The target was a thioredoxin family protein from Zhenhengia yiwuensis. Its binding site spanned the C-terminal helix and neighbouring strands and loops, and it was approached with an 84-residue helical minibinder.

Target sequence: MQEVTTKEQIQDELNGHEMVVLYFTGSTCGACQAIRSKLEAMLRTYPYVKGIEVNGMKWPHIAADYGVFTLPIFILFVRAKEVVRESKHVNLLNFEERILRYQSMLEE

Starting binder: MKKEVKKELKKIVKKALKAAKESDDQVAVAKQFARDVLKALKKYGVPKEDLLERARLMVILNGGDDVDKRDRFIDAAEKIVLAN

Predicted complex (target, then binder):
């Protein structure tokens, strides 16, 4: 999963892909590493979704700009618009279902 | 979801977004949007959740950049629809 370190990089990815998952992580958390691995595995199934991550502990001002005050958090963007976010009690099955549902709606 | 249902929902969303841009009373706009959605639900017999989720995406993709205003509007309308 591509790590980004600036808001400009985030905006470039949001504008370059129809669906983006933005993952804010804490860099040293064991549970965060497990969640990151599960997210990467899920994203391999959905090549139309771009995954990017930000270290929210290292760049807390970027996290704050997106209203992120707890870690970890996943945010789904569709055509650069935030559609859903999931926090530290993340159910990846629910998040995956949202990806599938929104992709279906975009196909019309 | 059938083509005619999607077409009618697009019209309902377009009307609501125009009204939200032009009105001082966002609660009244949300109530009218909810009434229009309820009428479509009765007319076509589609599941509430499916129609509401598609309406939410249409509002998100076609609305303004004020996420909080957008979300308050959608949430208020959804509550009315689910209560009826």
């Amino acid at each position: 999963m591509q790590e980004v370190t600036t808001k400009e990089q985030i905006q470039d990815e949001l504008n370059g892909h129809e669906m983006v998952v933005l993952y804010f992580t804490g860099s040293t958390c064991g549970a965060c590493q497990a969640i990151r691995s599960k997210l990467e595995a899920m994203l391999r199934t959905y090549p139309y979704v771009k995954g990017i991550e930000v270290n929210g502990m290292k760049w807390p001002h970027i996290a704050a700009d997106y209203g992120v005050f707890t870690l970890p958090i996943f945010i789904l963007f569709v055509r650069a618009k935030e559609v859903v976010r999931e926090s530290k009690h993340v159910n990846l099955l629910n998040f995956e279902e949202r990806i599938l549902r929104y992709q279906s709606m975009l196909e019309e | 979801m059938k083509k005619e249902v999607k077409k009618e929902l697009k019209k309902i969303v377009k009307k609501a977004l125009k009204a939200a841009k032009e009105s001082d009373d966002q609660v009244a706009v949300a109530k009218q949007f909810a009434r229009d959605v309820l009428k479509a639900l009765k007319k076509y017999g589609v599941p509430k959740e499916d129609l509401l989720e598609r309406a939410r995406l249409m509002v998100i993709l076609n609305g303004g950049d004020d996420v909080d205003k957008r979300d308050r509007f959608i949430d208020a309308a959804e509550k009315i629809v689910l209560a009826n």

On the target, the helix presented Arg98, Arg101, Tyr102, Met105 and Leu106, with Glu108 just beyond, while the stretch from Val78 to Val83 supplied the basic Arg79 and Lys81. All structures and binding effects described here were computed, not measured. Each variant carried replacements in the binder and was compared with the baseline, the best design up to that point.

## Glu53→Lys, Arg54→Glu and Asp68→Glu

Binder Glu53 formed a salt bridge with target Arg101 and, like its neighbour Arg54, lay against target Met105. Asp68 had no stable contact. With all three replaced, predicted affinity was much lower, and no reliable binding pose emerged. Reversing the charge opposite Arg101 was a plausible cause, though this variant did not isolate it.

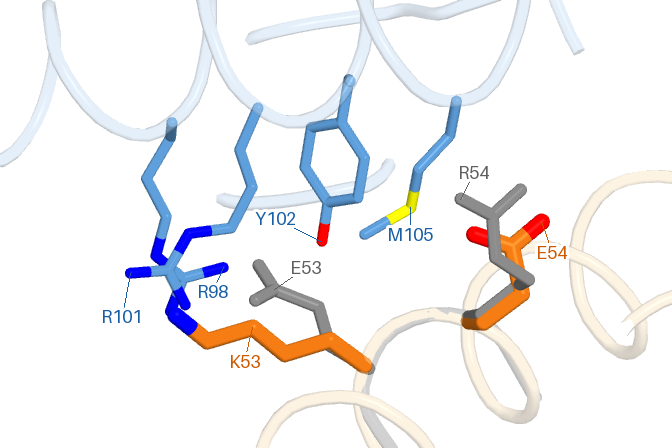
Glu53→Lys and Arg54→Glu overlaid on the baseline pose near target Arg101 and Met105, with old side chains gray, new ones orange and target residues blue. Throughout, dashed lines are the polar contacts of just the one model drawn; some don't hold up in repeat predictions, and the text doesn't count them.

## Leu57→Glu

Leu57, in the binder's third helix, rested on target Tyr102 and Met105. Glutamate had a negative predicted effect and left the pose uncertain. A carboxylate was probably costly to bury against these aromatic and aliphatic surfaces.

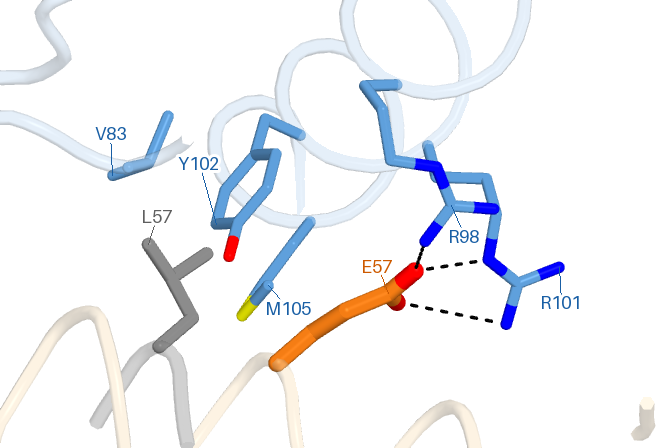
Leu57→Glu beside target Tyr102 and Met105.

## Arg54→Val, Ile60→Trp and Asp65→Gln

Arg54 touched target Met105, Ile60 lay on target Lys81 and Val83, and the loop residue Asp65 paired with that lysine. The replacements were expected to reduce affinity sharply. The complex could not be modelled reliably, and added bulk, lost packing or a lost charge pair could each have contributed.

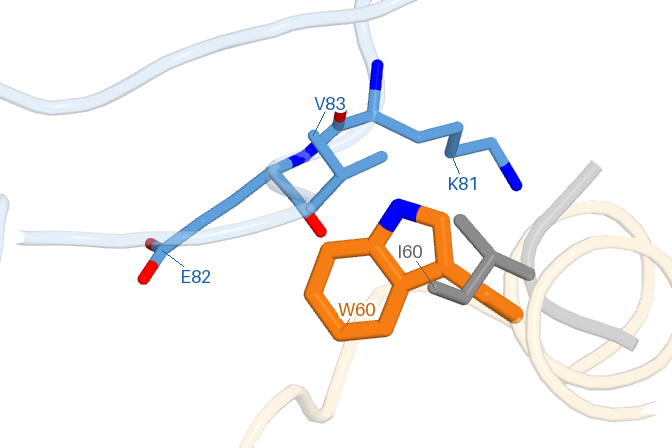
Ile60→Trp overlaid on the baseline pose near target Lys81 and Val83.

## Lys6→Ile, Ile60→Leu and Leu61→Asp

Lys6, in the first helix, grazed target Glu108. Ile60 met target Lys81 and Val83, while Leu61 covered target Val78 and Arg79. The predicted effect was strongly negative, with no dependable pose. Aspartate may have been too short and polar to replace leucine's packing, even near an arginine.

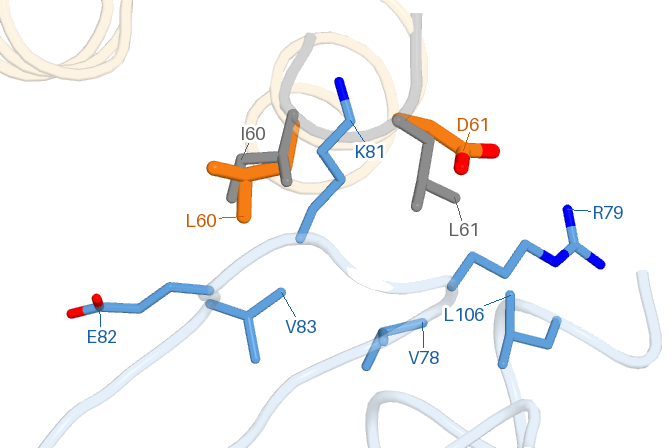
Ile60→Leu and Leu61→Asp overlaid on the baseline pose near target Val78, Arg79, Lys81 and Val83.

## Glu49→Ala, Glu53→Tyr and Leu61→Phe

Glu49 brushed target Arg101, Glu53 was paired with it, and Leu61 sat against target Val78 and Arg79. Predicted affinity fell steeply, and the binder's placement became doubtful. Removing two acids from a basic surface offered one explanation, and the rigid ring at position 61 another.

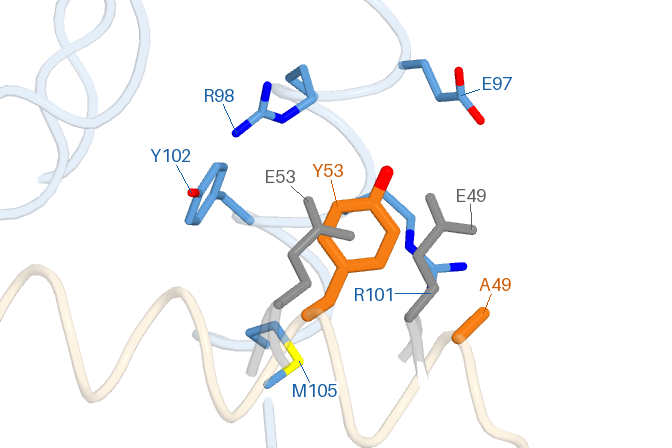
Glu53→Tyr and Glu49→Ala near target Arg98, Arg101 and Tyr102.

## Arg54→Val

Here Arg54, which leaned on target Met105, was replaced alone. Predicted affinity was far lower, without a trustworthy pose. Valine probably lacked the reach of arginine's long aliphatic stem, and its β-branching also suits helices poorly.

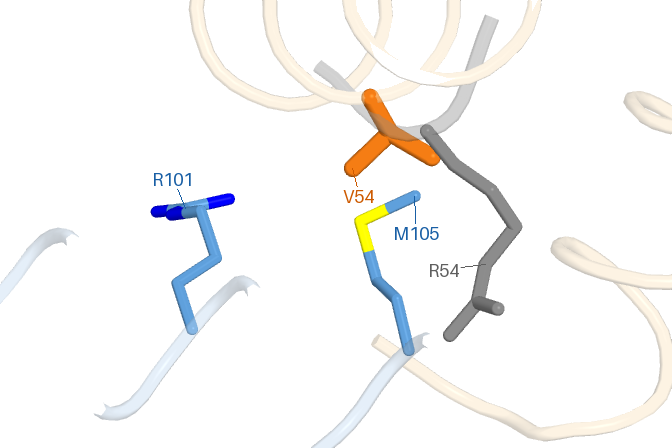
Arg54→Val near target Arg101 and Met105.

## Glu53→Lys

This variant isolated the charge reversal at Glu53, the salt-bridge partner of target Arg101. It was expected to reduce affinity greatly and gave no convincing pose. Lysine presumably turned attraction into repulsion.

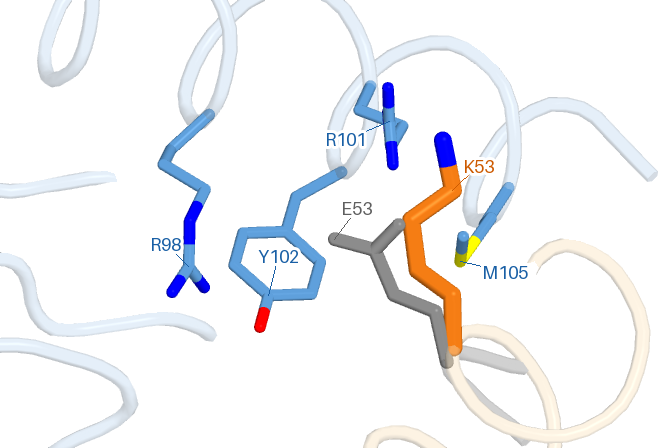
Glu53→Lys overlaid on the baseline pose near target Arg98 and Arg101.

## Arg54→Asn

A short amide took the place of the arginine resting on target Met105. The predicted effect was negative, and the pose was unresolved. Lost reach was again a likely reason, though the contacts did not explain why asparagine cost less than valine.

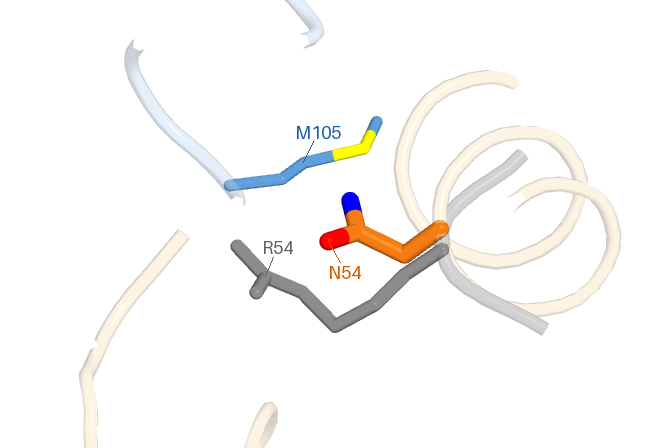
Arg54→Asn beside target Met105.

## Glu53→Leu, Arg54→Ser and Ile60→Phe

Glu53 and Arg54 engaged the target helix at Arg101 and Met105, and Ile60 touched target Lys81 and Val83. Replacing them gave much lower predicted affinity and no secure pose. The loss of both an acid and a long side chain may have sufficed, so phenylalanine could not be judged separately.

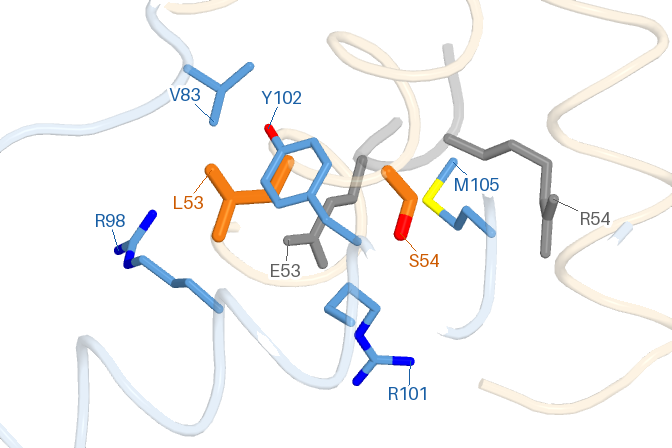
Glu53→Leu and Arg54→Ser near target Arg101, Tyr102 and Met105.

## Leu61→Trp

Leu61 fitted against target Val78 and Arg79. Tryptophan had a large negative predicted effect, and no reliable arrangement was found. Its broad, rigid ring was probably too large for the space.

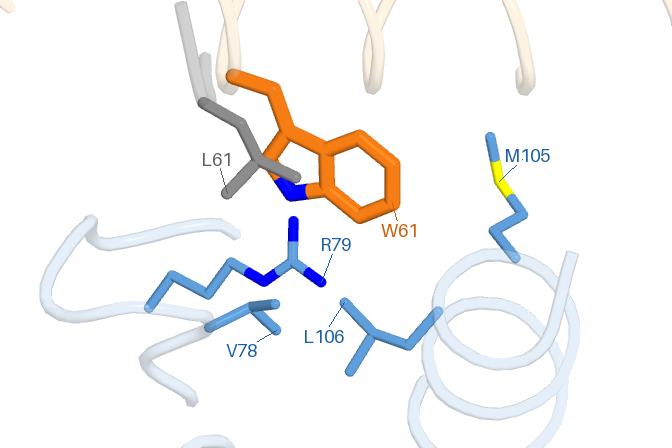
Leu61→Trp near target Val78, Arg79 and Leu106.

## Arg54→Gln

Glutamine, longer than asparagine, replaced the arginine lying on target Met105. Predicted affinity dropped heavily, and the pose was uncertain. Since an extra methylene did not help, the position seemed to need arginine's full length, its charge, or both.

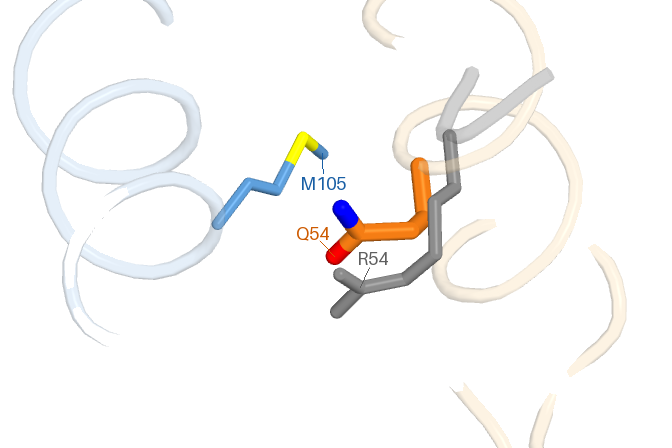
Arg54→Gln beside target Met105.

## Glu53→Met, Leu57→Ile and Arg70→Tyr

Glu53 paired with target Arg101, Leu57 contacted target Tyr102 and Met105, and Arg70, in the fourth helix, hydrogen-bonded to the backbone of target Glu82. The combination was expected to reduce affinity severely. No credible pose remained, perhaps because two polar anchors were removed together.

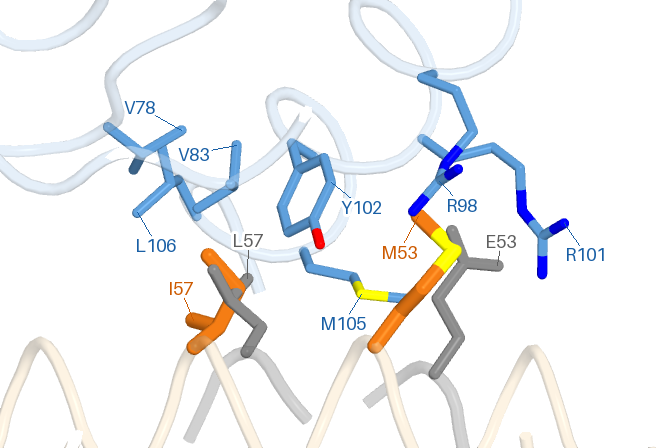
Glu53→Met and Leu57→Ile near target Arg101, Tyr102 and Met105.

## Glu53→Gly, Leu57→Ile and Leu61→Val

These residues lined one face of the third helix, touching target Arg101, Tyr102, Met105, Val78 and Arg79. The predicted effect was strongly negative, and the complex was poorly defined. Besides removing a charge, glycine and two β-branched residues may have weakened the helix itself.

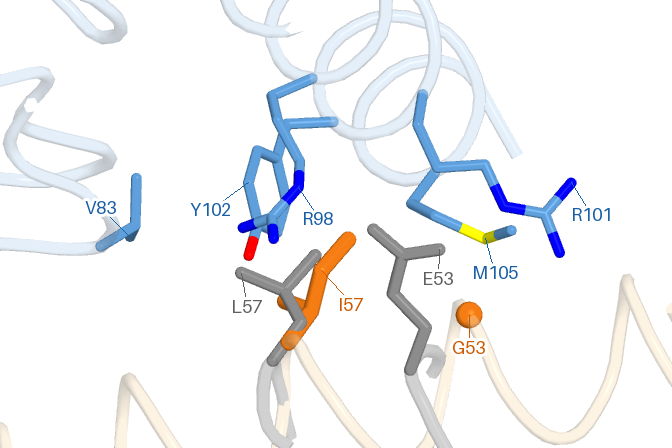
Leu57→Ile and Glu53→Gly near target Arg101, Tyr102 and Met105.

## Ile74→Leu

Ile74, in the fourth helix, had no stable contact with the target. Predicted affinity was higher with leucine, and this variant became the baseline. Leu74 made no steady contact either, but binder Val67 now touched target Glu82. The benefit was probably indirect, perhaps through leucine's greater helix preference or altered packing within the binder.

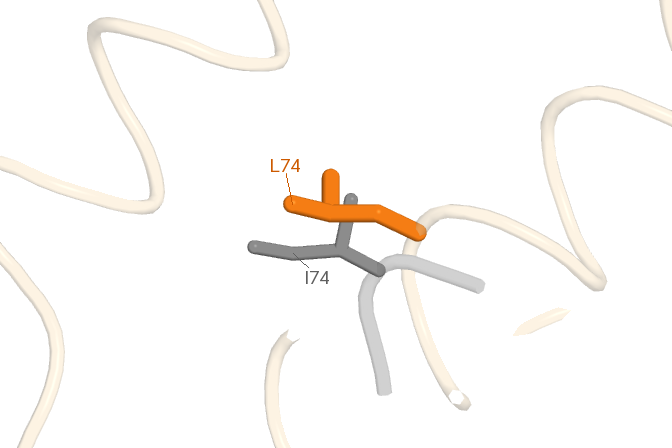
Ile74→Leu, with no target residue close enough to be drawn.

## Glu53→Asp, Leu61→Met and Asp71→Asn

Glu53 had paired with target Arg101 and touched Met105, Leu61 had covered target Val78 and Arg79, and Asp71 had no lasting contact. Together the replacements were expected to enhance affinity greatly, and all three joined Leu74 in the baseline.

The binder shifted on the target. Asp53 formed salt bridges with both target Arg98 and Arg101 and a hydrogen bond to target Tyr102. Met61 lay on target Arg79, while Asn71 hydrogen-bonded to the backbone of target Ala80 and rested on Lys81. Binder Arg56 also met target Val83 and Lys81, despite sharing the lysine's charge. In exchange, target Lys81 lost its bonds to binder Asp65 and the Gly63 backbone, and binder Ile60 left target Val83.

The shorter acid may have allowed a closer polar network, with flexible methionine and neutral asparagine accommodating the shift. None was tested alone, so the credit belonged to the set.

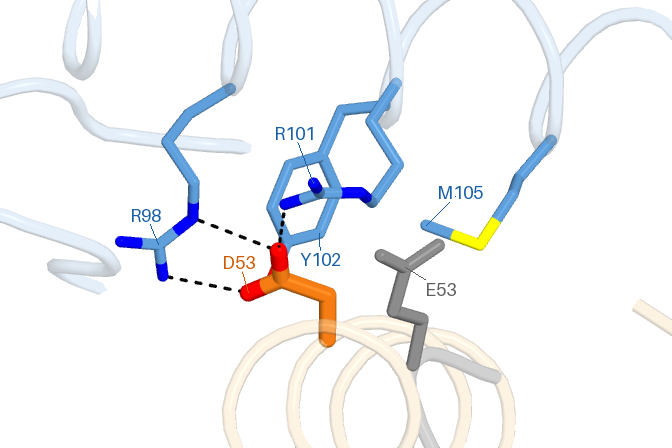
Glu53→Asp among target Arg98, Arg101, Tyr102 and Met105.

## Asp50→Glu

In the new baseline, Asp50 lay against target Arg101 and formed a salt bridge with it. Predicted affinity was much lower with glutamate. Glu50 only skimmed target Arg101 and Met105, while binder Asn71 lost its hydrogen bond to target Ala80 and binder Arg56 left target Lys81. With the charge unchanged, the extra methylene probably misplaced the carboxylate and disturbed the wider fit.

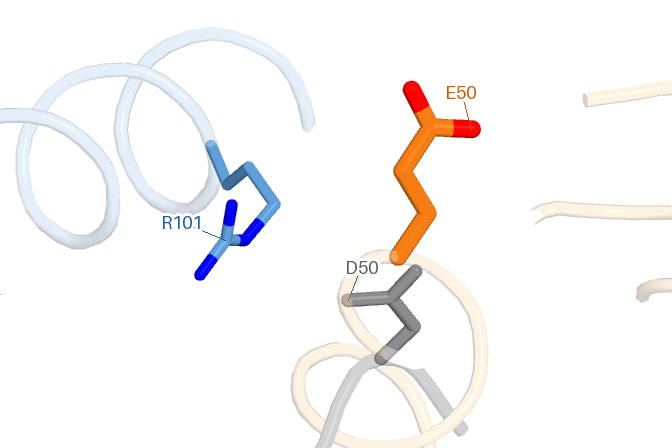
Asp50→Glu beside target Arg101.

## Glu49→Ser, Asn71→Trp and Asp75→Trp

Glu49 and Asp75 formed salt bridges with target Arg98 and Lys81, respectively, and Asn71 bonded to the backbone of target Ala80. The predicted effect was negative. Ser49 hydrogen-bonded to target Arg101, but Trp71 merely grazed target Glu82 and Trp75 found no steady partner. Binder Arg70 also lost its hydrogen bond to the backbone of target Arg79. The rings apparently offered too little packing to repay the lost polar contacts.

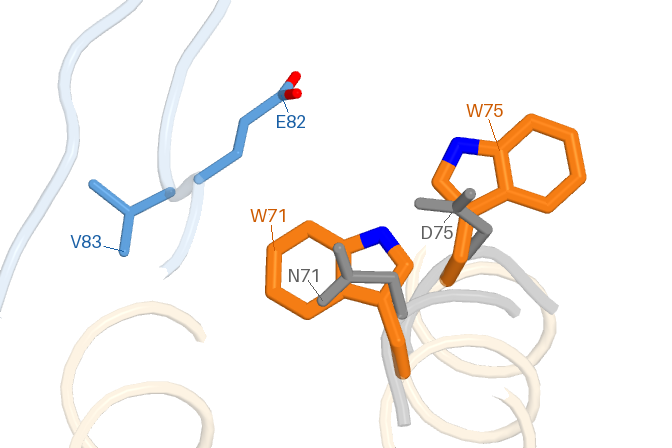
Asn71→Trp and Asp75→Trp near target Glu82 and Val83, with the old binder overlaid on the new pose.

## Asp53→Lys

Asp53 linked target Arg98, Arg101 and Tyr102. Lysine was expected to reduce affinity drastically, and no dependable pose was obtained. As in the starting design, a positive charge here was probably repelled by the target's arginines.

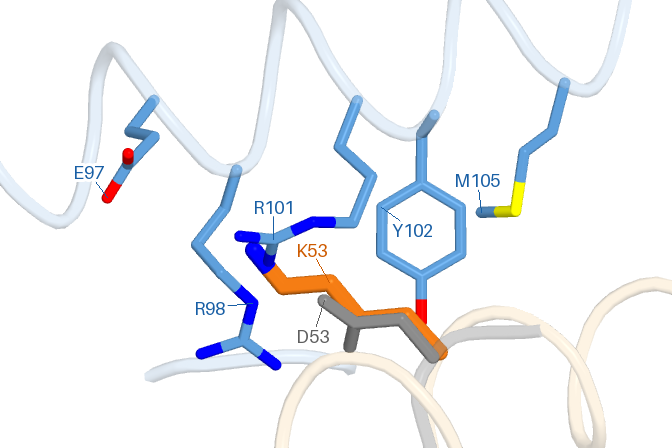
Asp53→Lys overlaid on the baseline pose near target Arg98, Arg101 and Tyr102.

## What the target favored

The best design carried Glu53→Asp, Leu61→Met, Asp71→Asn and Ile74→Leu. Its interface was modelled with confidence, and its predicted affinity was far higher than at the start.

Final binder: MKKEVKKELKKIVKKALKAAKESDDQVAVAKQFARDVLKALKKYGVPKEDLLDRARLMVIMNGGDDVDKRNRFLDAAEKIVLAN

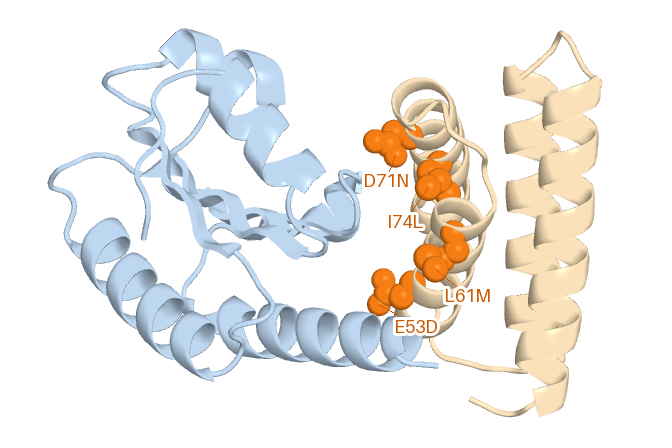
The final complex, with the target pale blue, the binder pale orange and side chains that differ from the start shown as orange spheres.

The predictions favored an acidic face opposite target Arg98 and Arg101, made of binder Glu49, Asp50 and Asp53. Length mattered as well as charge, with aspartate preferred at position 50. Beside this face, they favored leucine at 57, against target Tyr102, Met105 and Leu106, and arginine at 54, which in the final model both covered target Met105 and paired with target Glu108.

Along the target's Arg79 to Lys81 stretch, the favored design placed aliphatic Ile60, Met61 and Leu74 against the long basic side chains. Its Arg70 and Asn71 bonded to the target backbone, and its Asp75 and Glu78 paired with target Lys81, although most of these contacts were not tested singly.

The predictions argued against a positive charge at binder position 53, an acid at 57, shorter neutral residues at 54 and tryptophan at 61. Overall, they favored precisely placed acids around a modest nonpolar patch over added aromatic bulk.